The binder, an antibody Fv, covers a largely hydrophobic surface on a bromodomain of human bromodomain-containing protein 2, centered on an exposed tryptophan and rimmed by lysines and aspartates. All structures and binding effects described here are computed, not measured.

Target sequence: GKLSEQLKHCNGILKELLSKKHAAYAWPFYKPVDASALGLHDYHDIIKHPMDLSTVKRKMENRDYRDAQEFAADVRLMFSNCYKYNPPDHDVVAMARKLQDVFEFRYAKM

Starting design: VH: QITLKESGPTLVKPTQTLTLTCTFSGFSLSTNLVTVSWIRQPPGKALEWLASINTYDGKSYNPSLKSRLTVTKDTSKNQVVLTMTNMDPVDTATYYCARTRSLALAYWGQGTLVTVSS VL: DIQMTQSPSSLSTSVGDRVTITCRASQDISNLLAWYQQKPGKAPKLLIYDATKLQSGVASRFSGSGSGTDFTFTISSLQPEDVATYFCQQDDDLSITFGQGTKLEIK

Here is the predicted structure of the unmutated complex.
């Protein structure tokens, strides 16, 4: 139905965010933040609901999203976590902004 | 202060394998989200990108050279290593390593000239 | 693979003159373009990133403009220390492509 069409479009957006076209700035978001490996000892004290594109992909494949709004909420959570944890002049914040511009443009065109 | 330094042989014979090492200071490959790239420049010619590697071990290669190139990292030594097989005199160039800031290559090593000759 | 066409290949002009160098990408690269200065025997130095943003510590006489496929680098008033080769660079899709360079001289 109409919801299935919306979720197909969301999956298309997700595939684009994971594609080589955006990889130069998308790669920090491909997998969950490994706080111990990155030496980020306070990450889980500050970020209560981690999110990343591999988790969004798994949830899409498992049909965990009921609608496009649920999908968008997770993608935006991923970006918000990055902005909350990092100083605004950090390289990863610039990368998040570039990727979010792609996401918001594609999502608005749905 | 962020610095990068290339090291390795300056003279290589045709058909041999070149191994170059980029050693960093002022940042860590394990705790910083960065991309390190290898670029070469034949004397008097344009810059040519060879390979890149990021903190999450994502790798990319110049398609025209991909079969000859391997890039790896050793986070415990704060190093990135480039291997290029089957060297030829046309591969004579200055080889640079460089690191991103704001997605541009803001930090460059001084370069190392590698001459390929019999 | 994205091709970068840079022009002119060389330029000779006077101290105080305005210098303009252009790059054209074979496809839309948004604002993912950087400009570098390279002096003989030295590594490239980043001047401009994201097409228009001045790198920290770079003189304000340097500027960049453009988006999409057509990009311009400008030196508002040429100084003797600006004698160098200038390169554009794109980083749109994991690959990196450089322009062939513009050699800038003072006549």
């Amino acid at each position: 139905g109409k919801l299935s069409e919306q979720l197909k479009h969301c999956n298309g957006i997700l595939k684009e965010l994971l594609s080589k076209k955006h990889a130069a700035y998308a790669w920090p978001f491909y997998k969950p933040v490994d706080a111990s490996a990155l030496g980020l000892h306070d990450y889980h004290d500050i970020i209560k609901h981690p999110m990343d594109l591999s988790t969004v992909k798994r949830k899409m494949e498992n049909r965990d999203y009921r609608d496009a709004q649920e999908f968008a909420a997770d993608v935006r959570l991923m970006f918000s976590n990055c902005y909350k944890y990092n100083p605004p002049d950090h390289d990863v914040v610039a990368m998040a902004r570039k990727l979010q511009d792609v996401f918001e443009f594609r999502y608005a065109k749905m | 202060q962020i610095t990068l330094k290339e090291s390795g042989p300056t003279l290589v014979k045709p058909t041999q394998t070149l191994t170059l090492t980029c050693t960093f200071s002022g940042f860590s490959l394990s705790t910083n989200l960065v991309t390190v790239s290898w670029i070469r420049q034949p004397p008097g010619k344009a810059l040519e990108w060879l390979a890149s590697i990021n903190t999450y071990d994502g790798k990319s290669y110049n398609p025209s050279l991909k079969s000859r190139l391997t890039v790896t990292k050793d986070t415990s030594k704060n190093q990135v290593v480039l291997t290029m097989t089957n060297m030829d005199p046309v591969d004579t160039a200055t080889y640079y390593c460089a690191r991103t800031r704001s997605l541009a290559l803001a930090y460059w090593g001084q370069g190392t000239l590698v001459t390929v000759s019999s | 693979d994205i091709q970068m066409t840079q022009s002119p290949s060389s330029l000779s002009t006077s101290v105080g003159d305005r210098v303009t160098i252009t790059c054209r990408a074979s496809q839309d690269i948004s604002n993912l373009l950087a400009w570098y200065q390279q002096k003989p025997g030295k590594a490239p130095k980043l001047l401009i990133y994201d097409a228009t943003k001045l790198q920290s510590g770079v003189a304000s006489r340097f500027s960049g403009s453009g988006s999409g496929t057509d990009f311009t680098f400008t030196i508002s008033s040429l100084q003797p220390e600006d004698v160098a080769t200038y390169f554009c660079q794109q980083d749109d899709d994991l690959s990196i492509t450089f322009g062939q360079g513009t050699k800038l001289e003072i006549k």

Numbering is sequential along each chain, with no antibody scheme applied. Initially, CDR-H1 and CDR-H2 cover target W27, P28 and L38, CDR-H3 engages target D91, and the light chain reaches target K98 and the K20 to Y25 loop. Each step mutates the baseline, the best design so far.

## Step 1: heavy L33M + V34W

In CDR-H1, heavy L33 lies against target W27, L38 and V92, while heavy V34 grazes W27. The double mutant underperforms in silico. Methionine trades target V92 for P28, and tryptophan adds little contact. New polar bonds to target W27 and D89 apparently do not compensate.

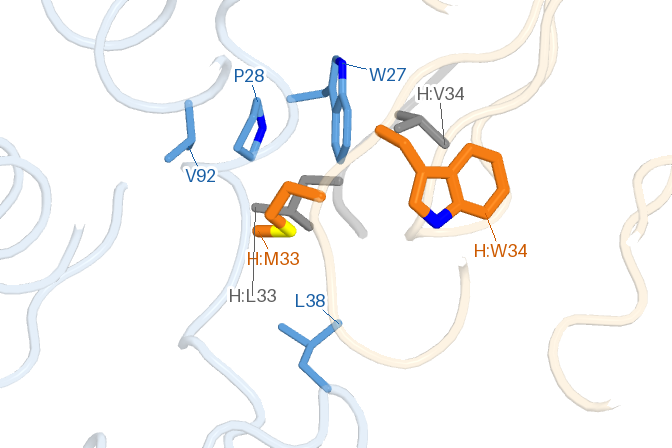
Heavy L33M + V34W beside target W27, P28, L38 and V92, with old side chains gray, new ones orange and target residues blue. In every panel, a dashed line is a polar contact in that particular model; the description keeps to bonds found in a majority of the models.

## Step 2: light S30Y + D93S

Light S30 has no stable partner, and light D93 rests against target K20 and K21. Predicted affinity is about unchanged, so the baseline stays. Tyrosine reaches target K21 and the serine backbone hydrogen-bonds to target K98, but within a different pose, which obscures their individual effects.

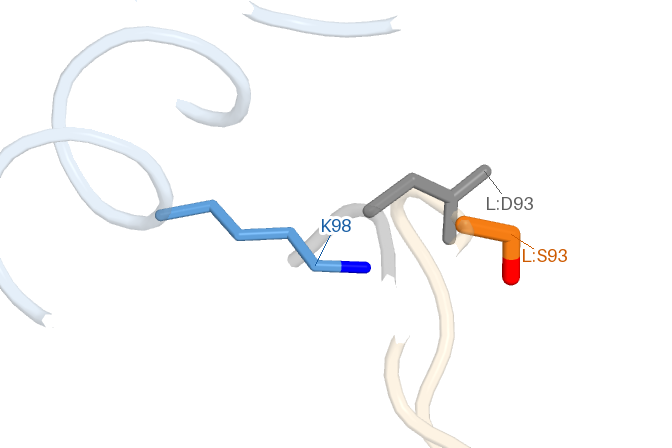
Light D93S near target K98, with the old binder overlaid on the new pose.

## Step 3: light L32F + L94M

Light L32 contacts target Y25 and K98; light L94 covers target A23 and A24. The modelled interaction probably gets weaker. Phenylalanine keeps the same partners, while methionine exchanges target A24 for K20, perhaps fitting the alanines less closely.

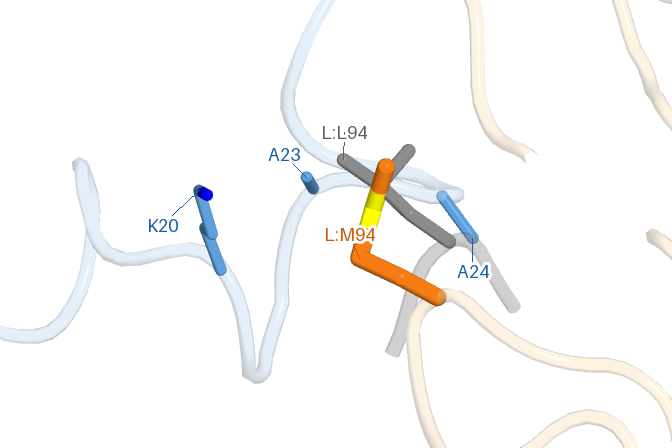
Light L94M beside target K20, A23 and A24.

## Step 4: heavy T31V

Heavy T31 in CDR-H1 leans on target L38. The calculation shows no real preference, and threonine stays. The similarly shaped valine also meets L38, suggesting that the hydroxyl is dispensable.

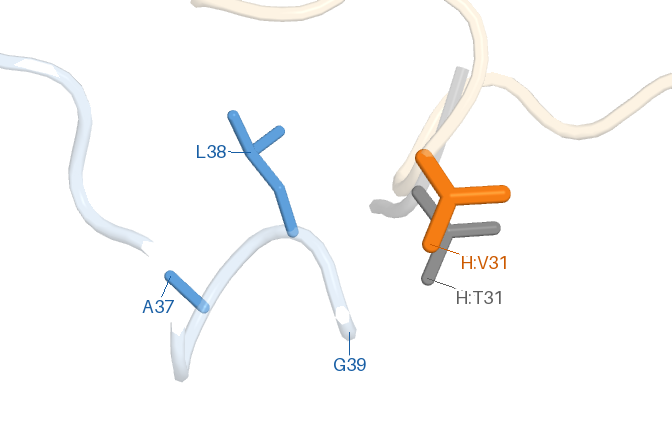
Heavy T31V beside target A37, L38 and G39.

## Step 5: heavy Y56D + light D92Q

Heavy Y56 in CDR-H2 covers target W27 and P28, while light D92 brushes target K21. Predicted binding holds roughly level, and neither mutation is kept. Aspartate loses P28, and glutamine only skims the target loop. A loss at one site could be masking a gain at the other.

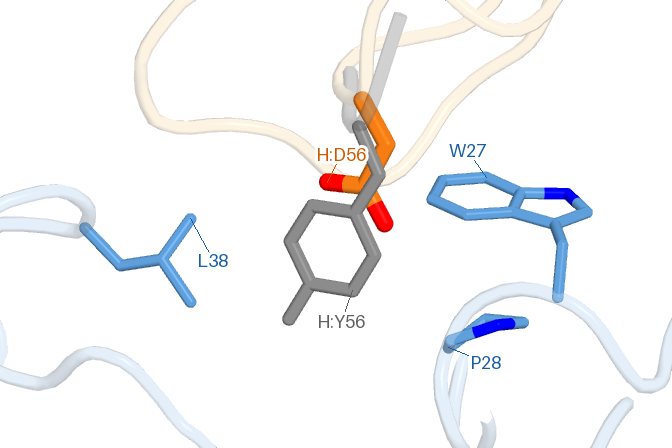
Heavy Y56D near target W27, P28 and L38.

## Step 6: heavy Y56F + R101K

The ring over target W27 and P28 loses its hydroxyl, and heavy R101, at the fringe of target D89 and D91, becomes lysine. This pair outperforms in silico and becomes the baseline. Phenylalanine keeps both ring contacts, and lysine takes over the D91 salt bridge from heavy R99. A less polar ring or a better-placed charge could be responsible.

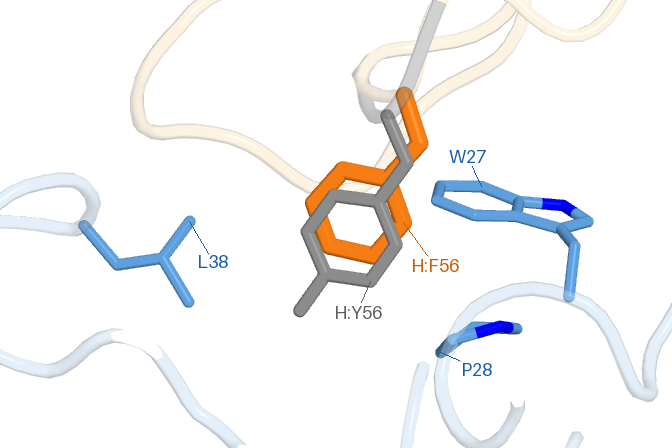
Heavy Y56F beside target W27, P28 and L38.

## Step 7: heavy F56V

Heavy F56 spans target W27 and P28. With valine, predicted affinity is far lower. Only the W27 contact survives, so the short, branched side chain probably cannot cover both rings.

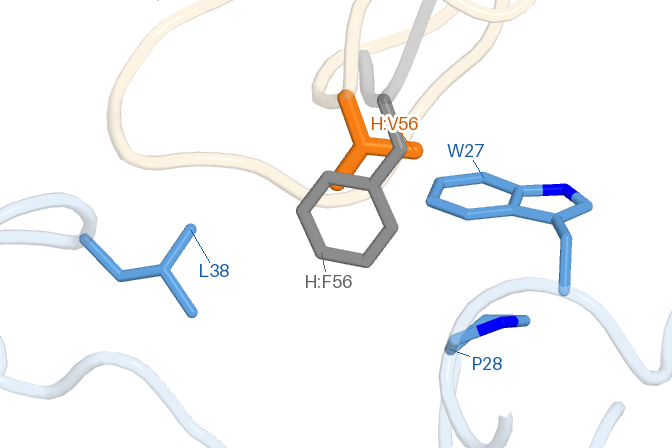
Heavy F56V near target W27, P28 and L38.

## Step 8: heavy T100N

Heavy T100 in CDR-H3 hardly reaches target D91. Asparagine is strongly disfavored by the calculation. It is equally peripheral, but heavy L103 shifts from target M95 to A24, hinting that threonine helps shape the loop.

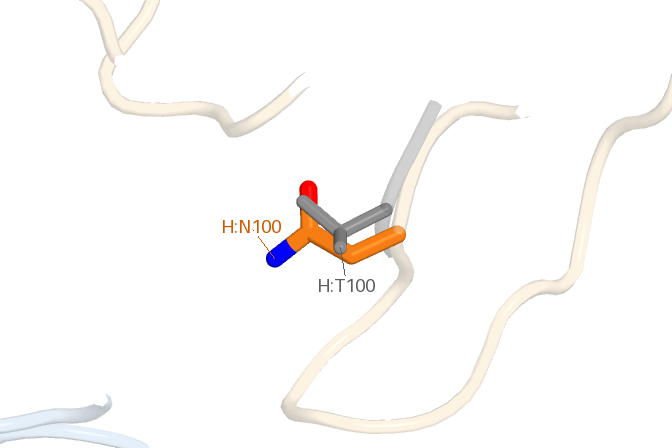
Heavy T100N, with no target residue close enough to draw.

## Step 9: heavy T55V + light D50E

Heavy T55 adjoins target W27, and light D50 forms a salt bridge with target K98. The pair is predicted to diminish binding sharply. No reliable pose emerges, so contacts cannot explain the loss.

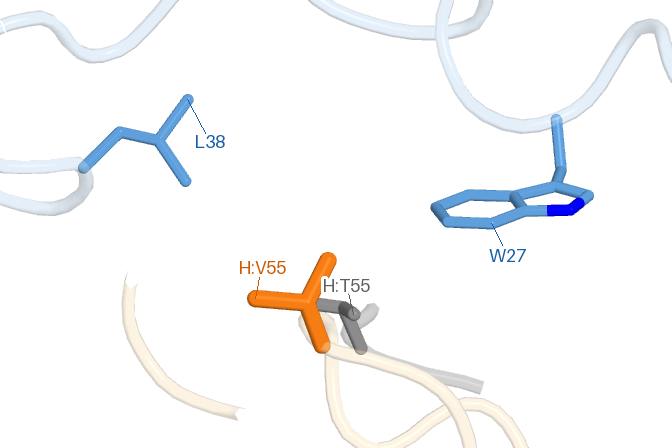
Heavy T55V with target W27 and L38.

## Step 10: light D92L

Light D92 in CDR-L3 makes only glancing contact with target K21. The modelled interaction gets stronger, and leucine joins the baseline. Its own contact remains marginal, though heavy F56 now reaches target L38. The benefit may be indirect, through loop shape or removal of a poorly paired charge.

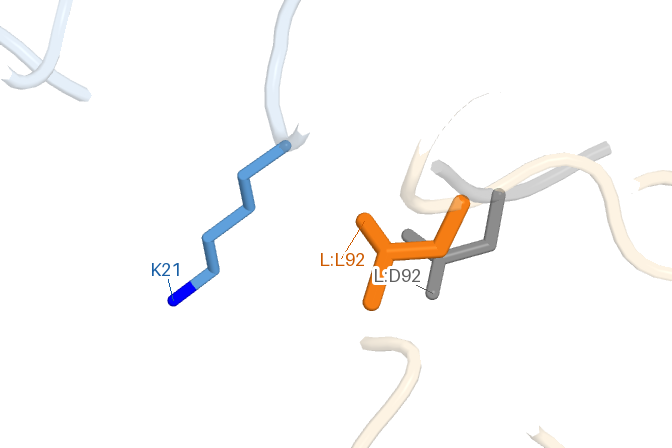
Light D92L near target K21.

## Step 11: light L94I

Light L94 now sits against target K20, A23 and A24. Its isomer underperforms in silico. Isoleucine retains those partners, but heavy F56 loses target P28 and L38. Branching nearer the backbone may nudge the whole Fv.

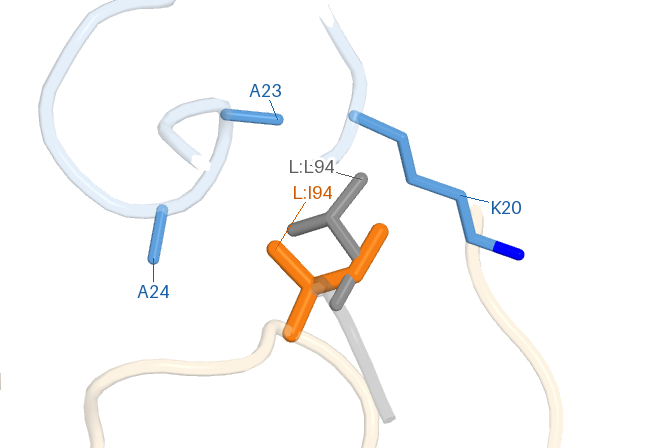
Light L94I beside target K20, A23 and A24.

## Step 12: heavy L33W + L103V

Heavy L33 contacts target W27 and V92, and heavy L103 nestles among target Y25, M95 and K98. Predicted affinity is much lower. Tryptophan leaves W27 and reaches target P28, V33 and L40, while valine gives up M95 and K98. Excess bulk at one site, lost reach at the other, or both may be to blame.

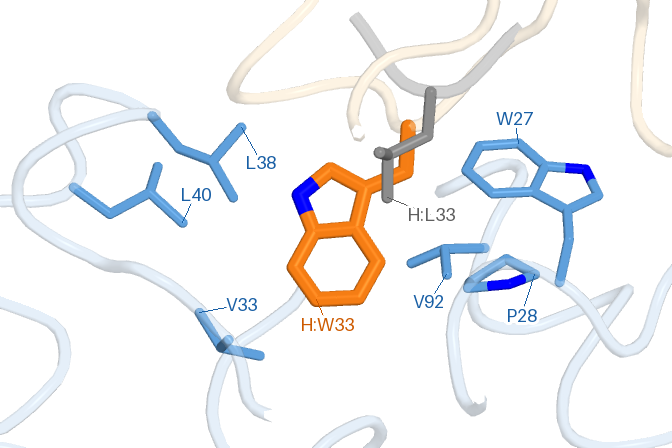
Heavy L33W among target W27, P28, V33, L38, L40 and V92.

## Step 13: heavy L33I + light L94I

The heavy leucine touches target W27 and V92, the light one target K20, A23 and A24. Changing both is disfavored by the calculation. The pose moves, placing heavy I33 at target R76 and E104, and light I94 at target D91 and A94. The original fit seems to depend on shape as well as hydrophobicity.

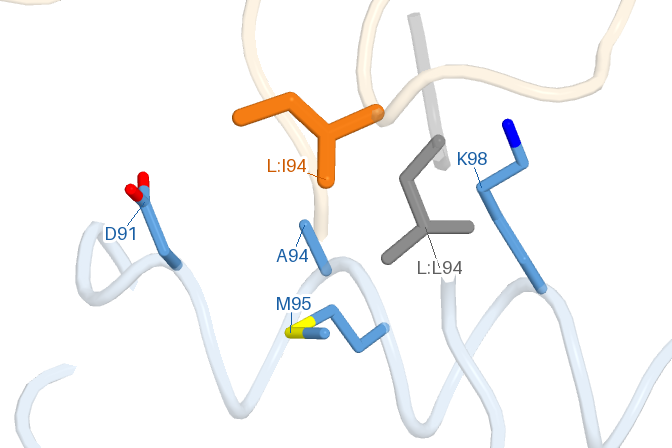
Light L94I near target D91, A94, M95 and K98, with the old binder overlaid on the new pose.

## Step 14: heavy T55V

Heavy T55, against target W27, now changes alone. The modelled interaction gets much weaker. Valine still meets W27, but heavy F56 loses target P28 and heavy L103 loses target Y25. The hydroxyl may help organize CDR-H2, and its removal could be enough to explain step 9.

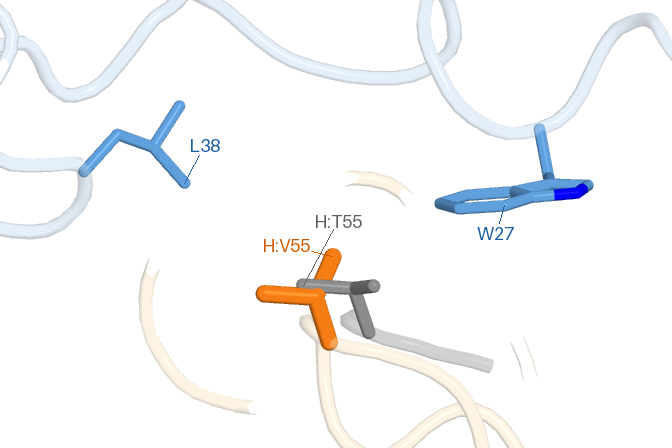
Heavy T55V beside target W27 and L38.

## Step 15: heavy S102N

Heavy S102 hydrogen-bonds through its backbone to target D91. Predicted affinity hardly moves, and serine stays. Asparagine makes the same bond, as is plausible for a main-chain contact.

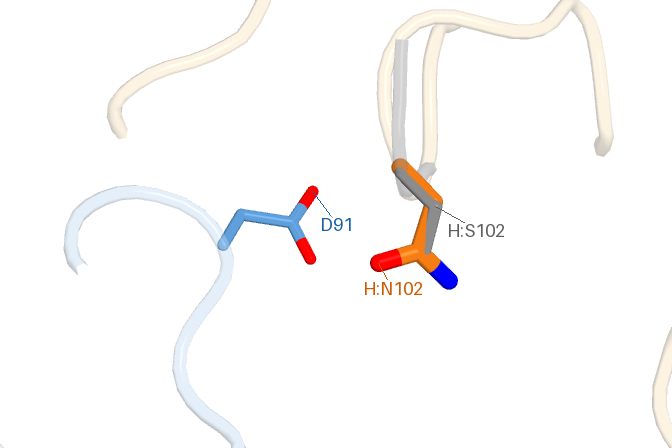
Heavy S102N beside target D91.

## Step 16: heavy S102N + light L94I

The serine bonded to target D91 changes along with the leucine on target K20, A23 and A24. The combination probably underperforms in silico. The backbone bond persists, while isoleucine loses K20. Steps 11 and 15 point to light L94I as the likelier cause.

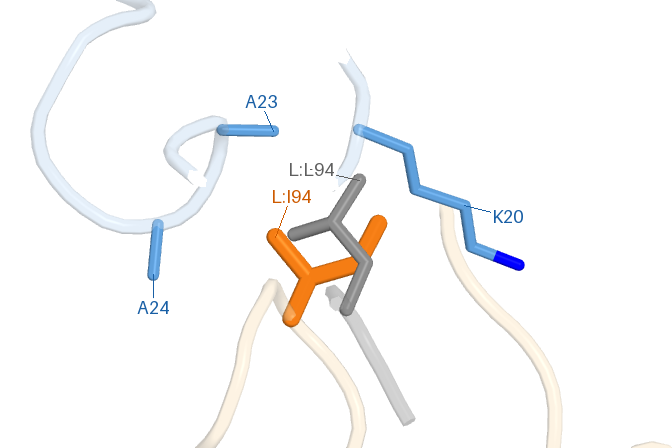
Light L94I near target K20, A23 and A24.

## Step 17: light D93N + L94F

Light D93 only skims target K20 and K21, next to light L94 on target K20, A23 and A24. These mutations are predicted to boost binding, and both enter the baseline. Light N93 forms a main-chain hydrogen bond with the K21 backbone, and phenylalanine covers both alanines. The bond may secure the loop while the flat ring suits the small methyl groups, though neither mutation is tested alone.

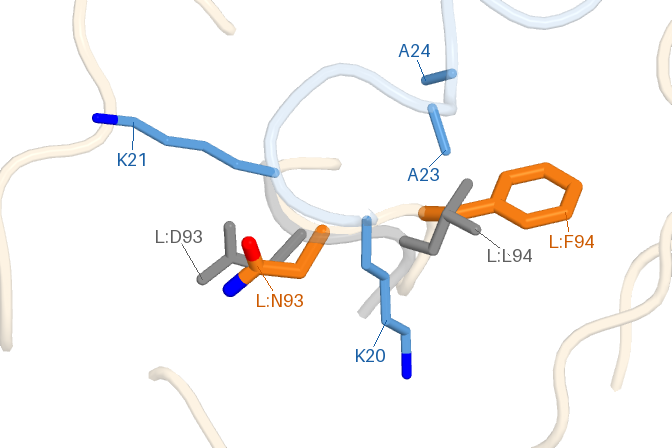
Light D93N + L94F beside target K20, K21, A23 and A24.

## Step 18: heavy F56Y + K101R

Heavy F56 contacts target W27, P28 and L38, and heavy K101 pairs with target D91. With the starting residues restored, predicted affinity is lower. Tyrosine trades L38 for target K31, while arginine keeps the salt bridge. This agrees with step 6, again without separating the two mutations.

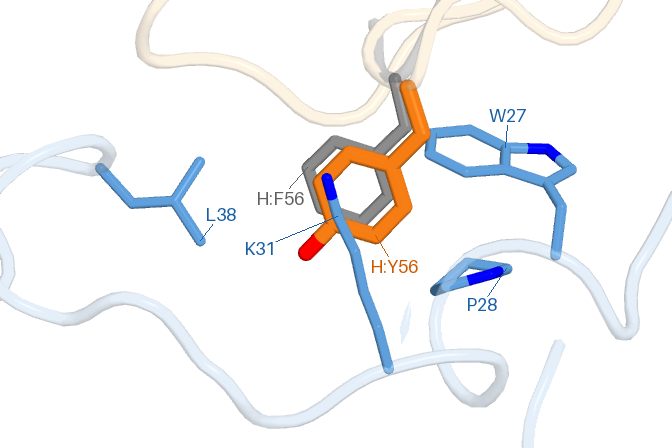
Heavy F56Y beside target W27, P28, K31 and L38.

## The resulting design

The best design comes from step 17 and carries heavy Y56F + R101K with light D92L + D93N + L94F. It far outperforms the start in silico, with a confidently predicted interface.

Final design: VH: QITLKESGPTLVKPTQTLTLTCTFSGFSLSTNLVTVSWIRQPPGKALEWLASINTFDGKSYNPSLKSRLTVTKDTSKNQVVLTMTNMDPVDTATYYCARTKSLALAYWGQGTLVTVSS VL: DIQMTQSPSSLSTSVGDRVTITCRASQDISNLLAWYQQKPGKAPKLLIYDATKLQSGVASRFSGSGSGTDFTFTISSLQPEDVATYFCQQDLNFSITFGQGTKLEIK

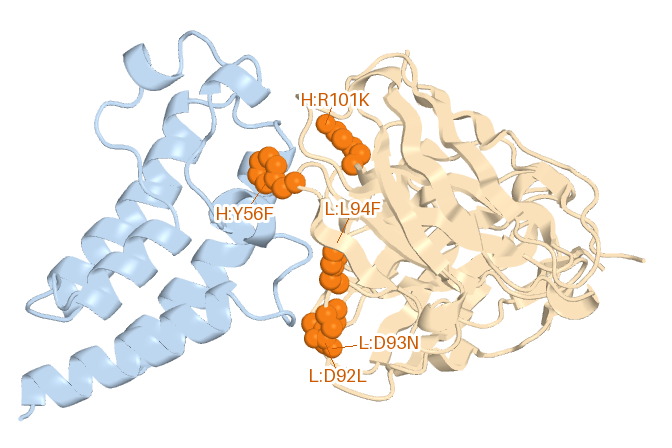
The final complex, with the target pale blue, the binder pale orange and side chains that differ from the start as orange spheres.

## What this target wants

Around target W27, P28, L38 and V92, the predictions favor leucine at heavy 33, threonine at heavy 55 and phenylalanine at heavy 56. In the preferred model, target D91 pairs with heavy K101 and the backbone of heavy 102, while heavy L103 lies among target Y25, M95 and K98. Light D50 and N31 give K98 its polar partners.

Along the target's K20 to A24 stretch, the predictions favor a less acidic CDR-L3, with leucine at light 92, asparagine at 93 and an aromatic ring at 94.

Heavy 31 tolerates valine and heavy 102 asparagine, but other modest changes are predicted to be costly. The calculations argue against valine at heavy 55 or 56, asparagine at heavy 100 and isoleucine at light 94. Replacing heavy L33 or L103 also looks unfavorable, although that evidence comes only from paired mutations.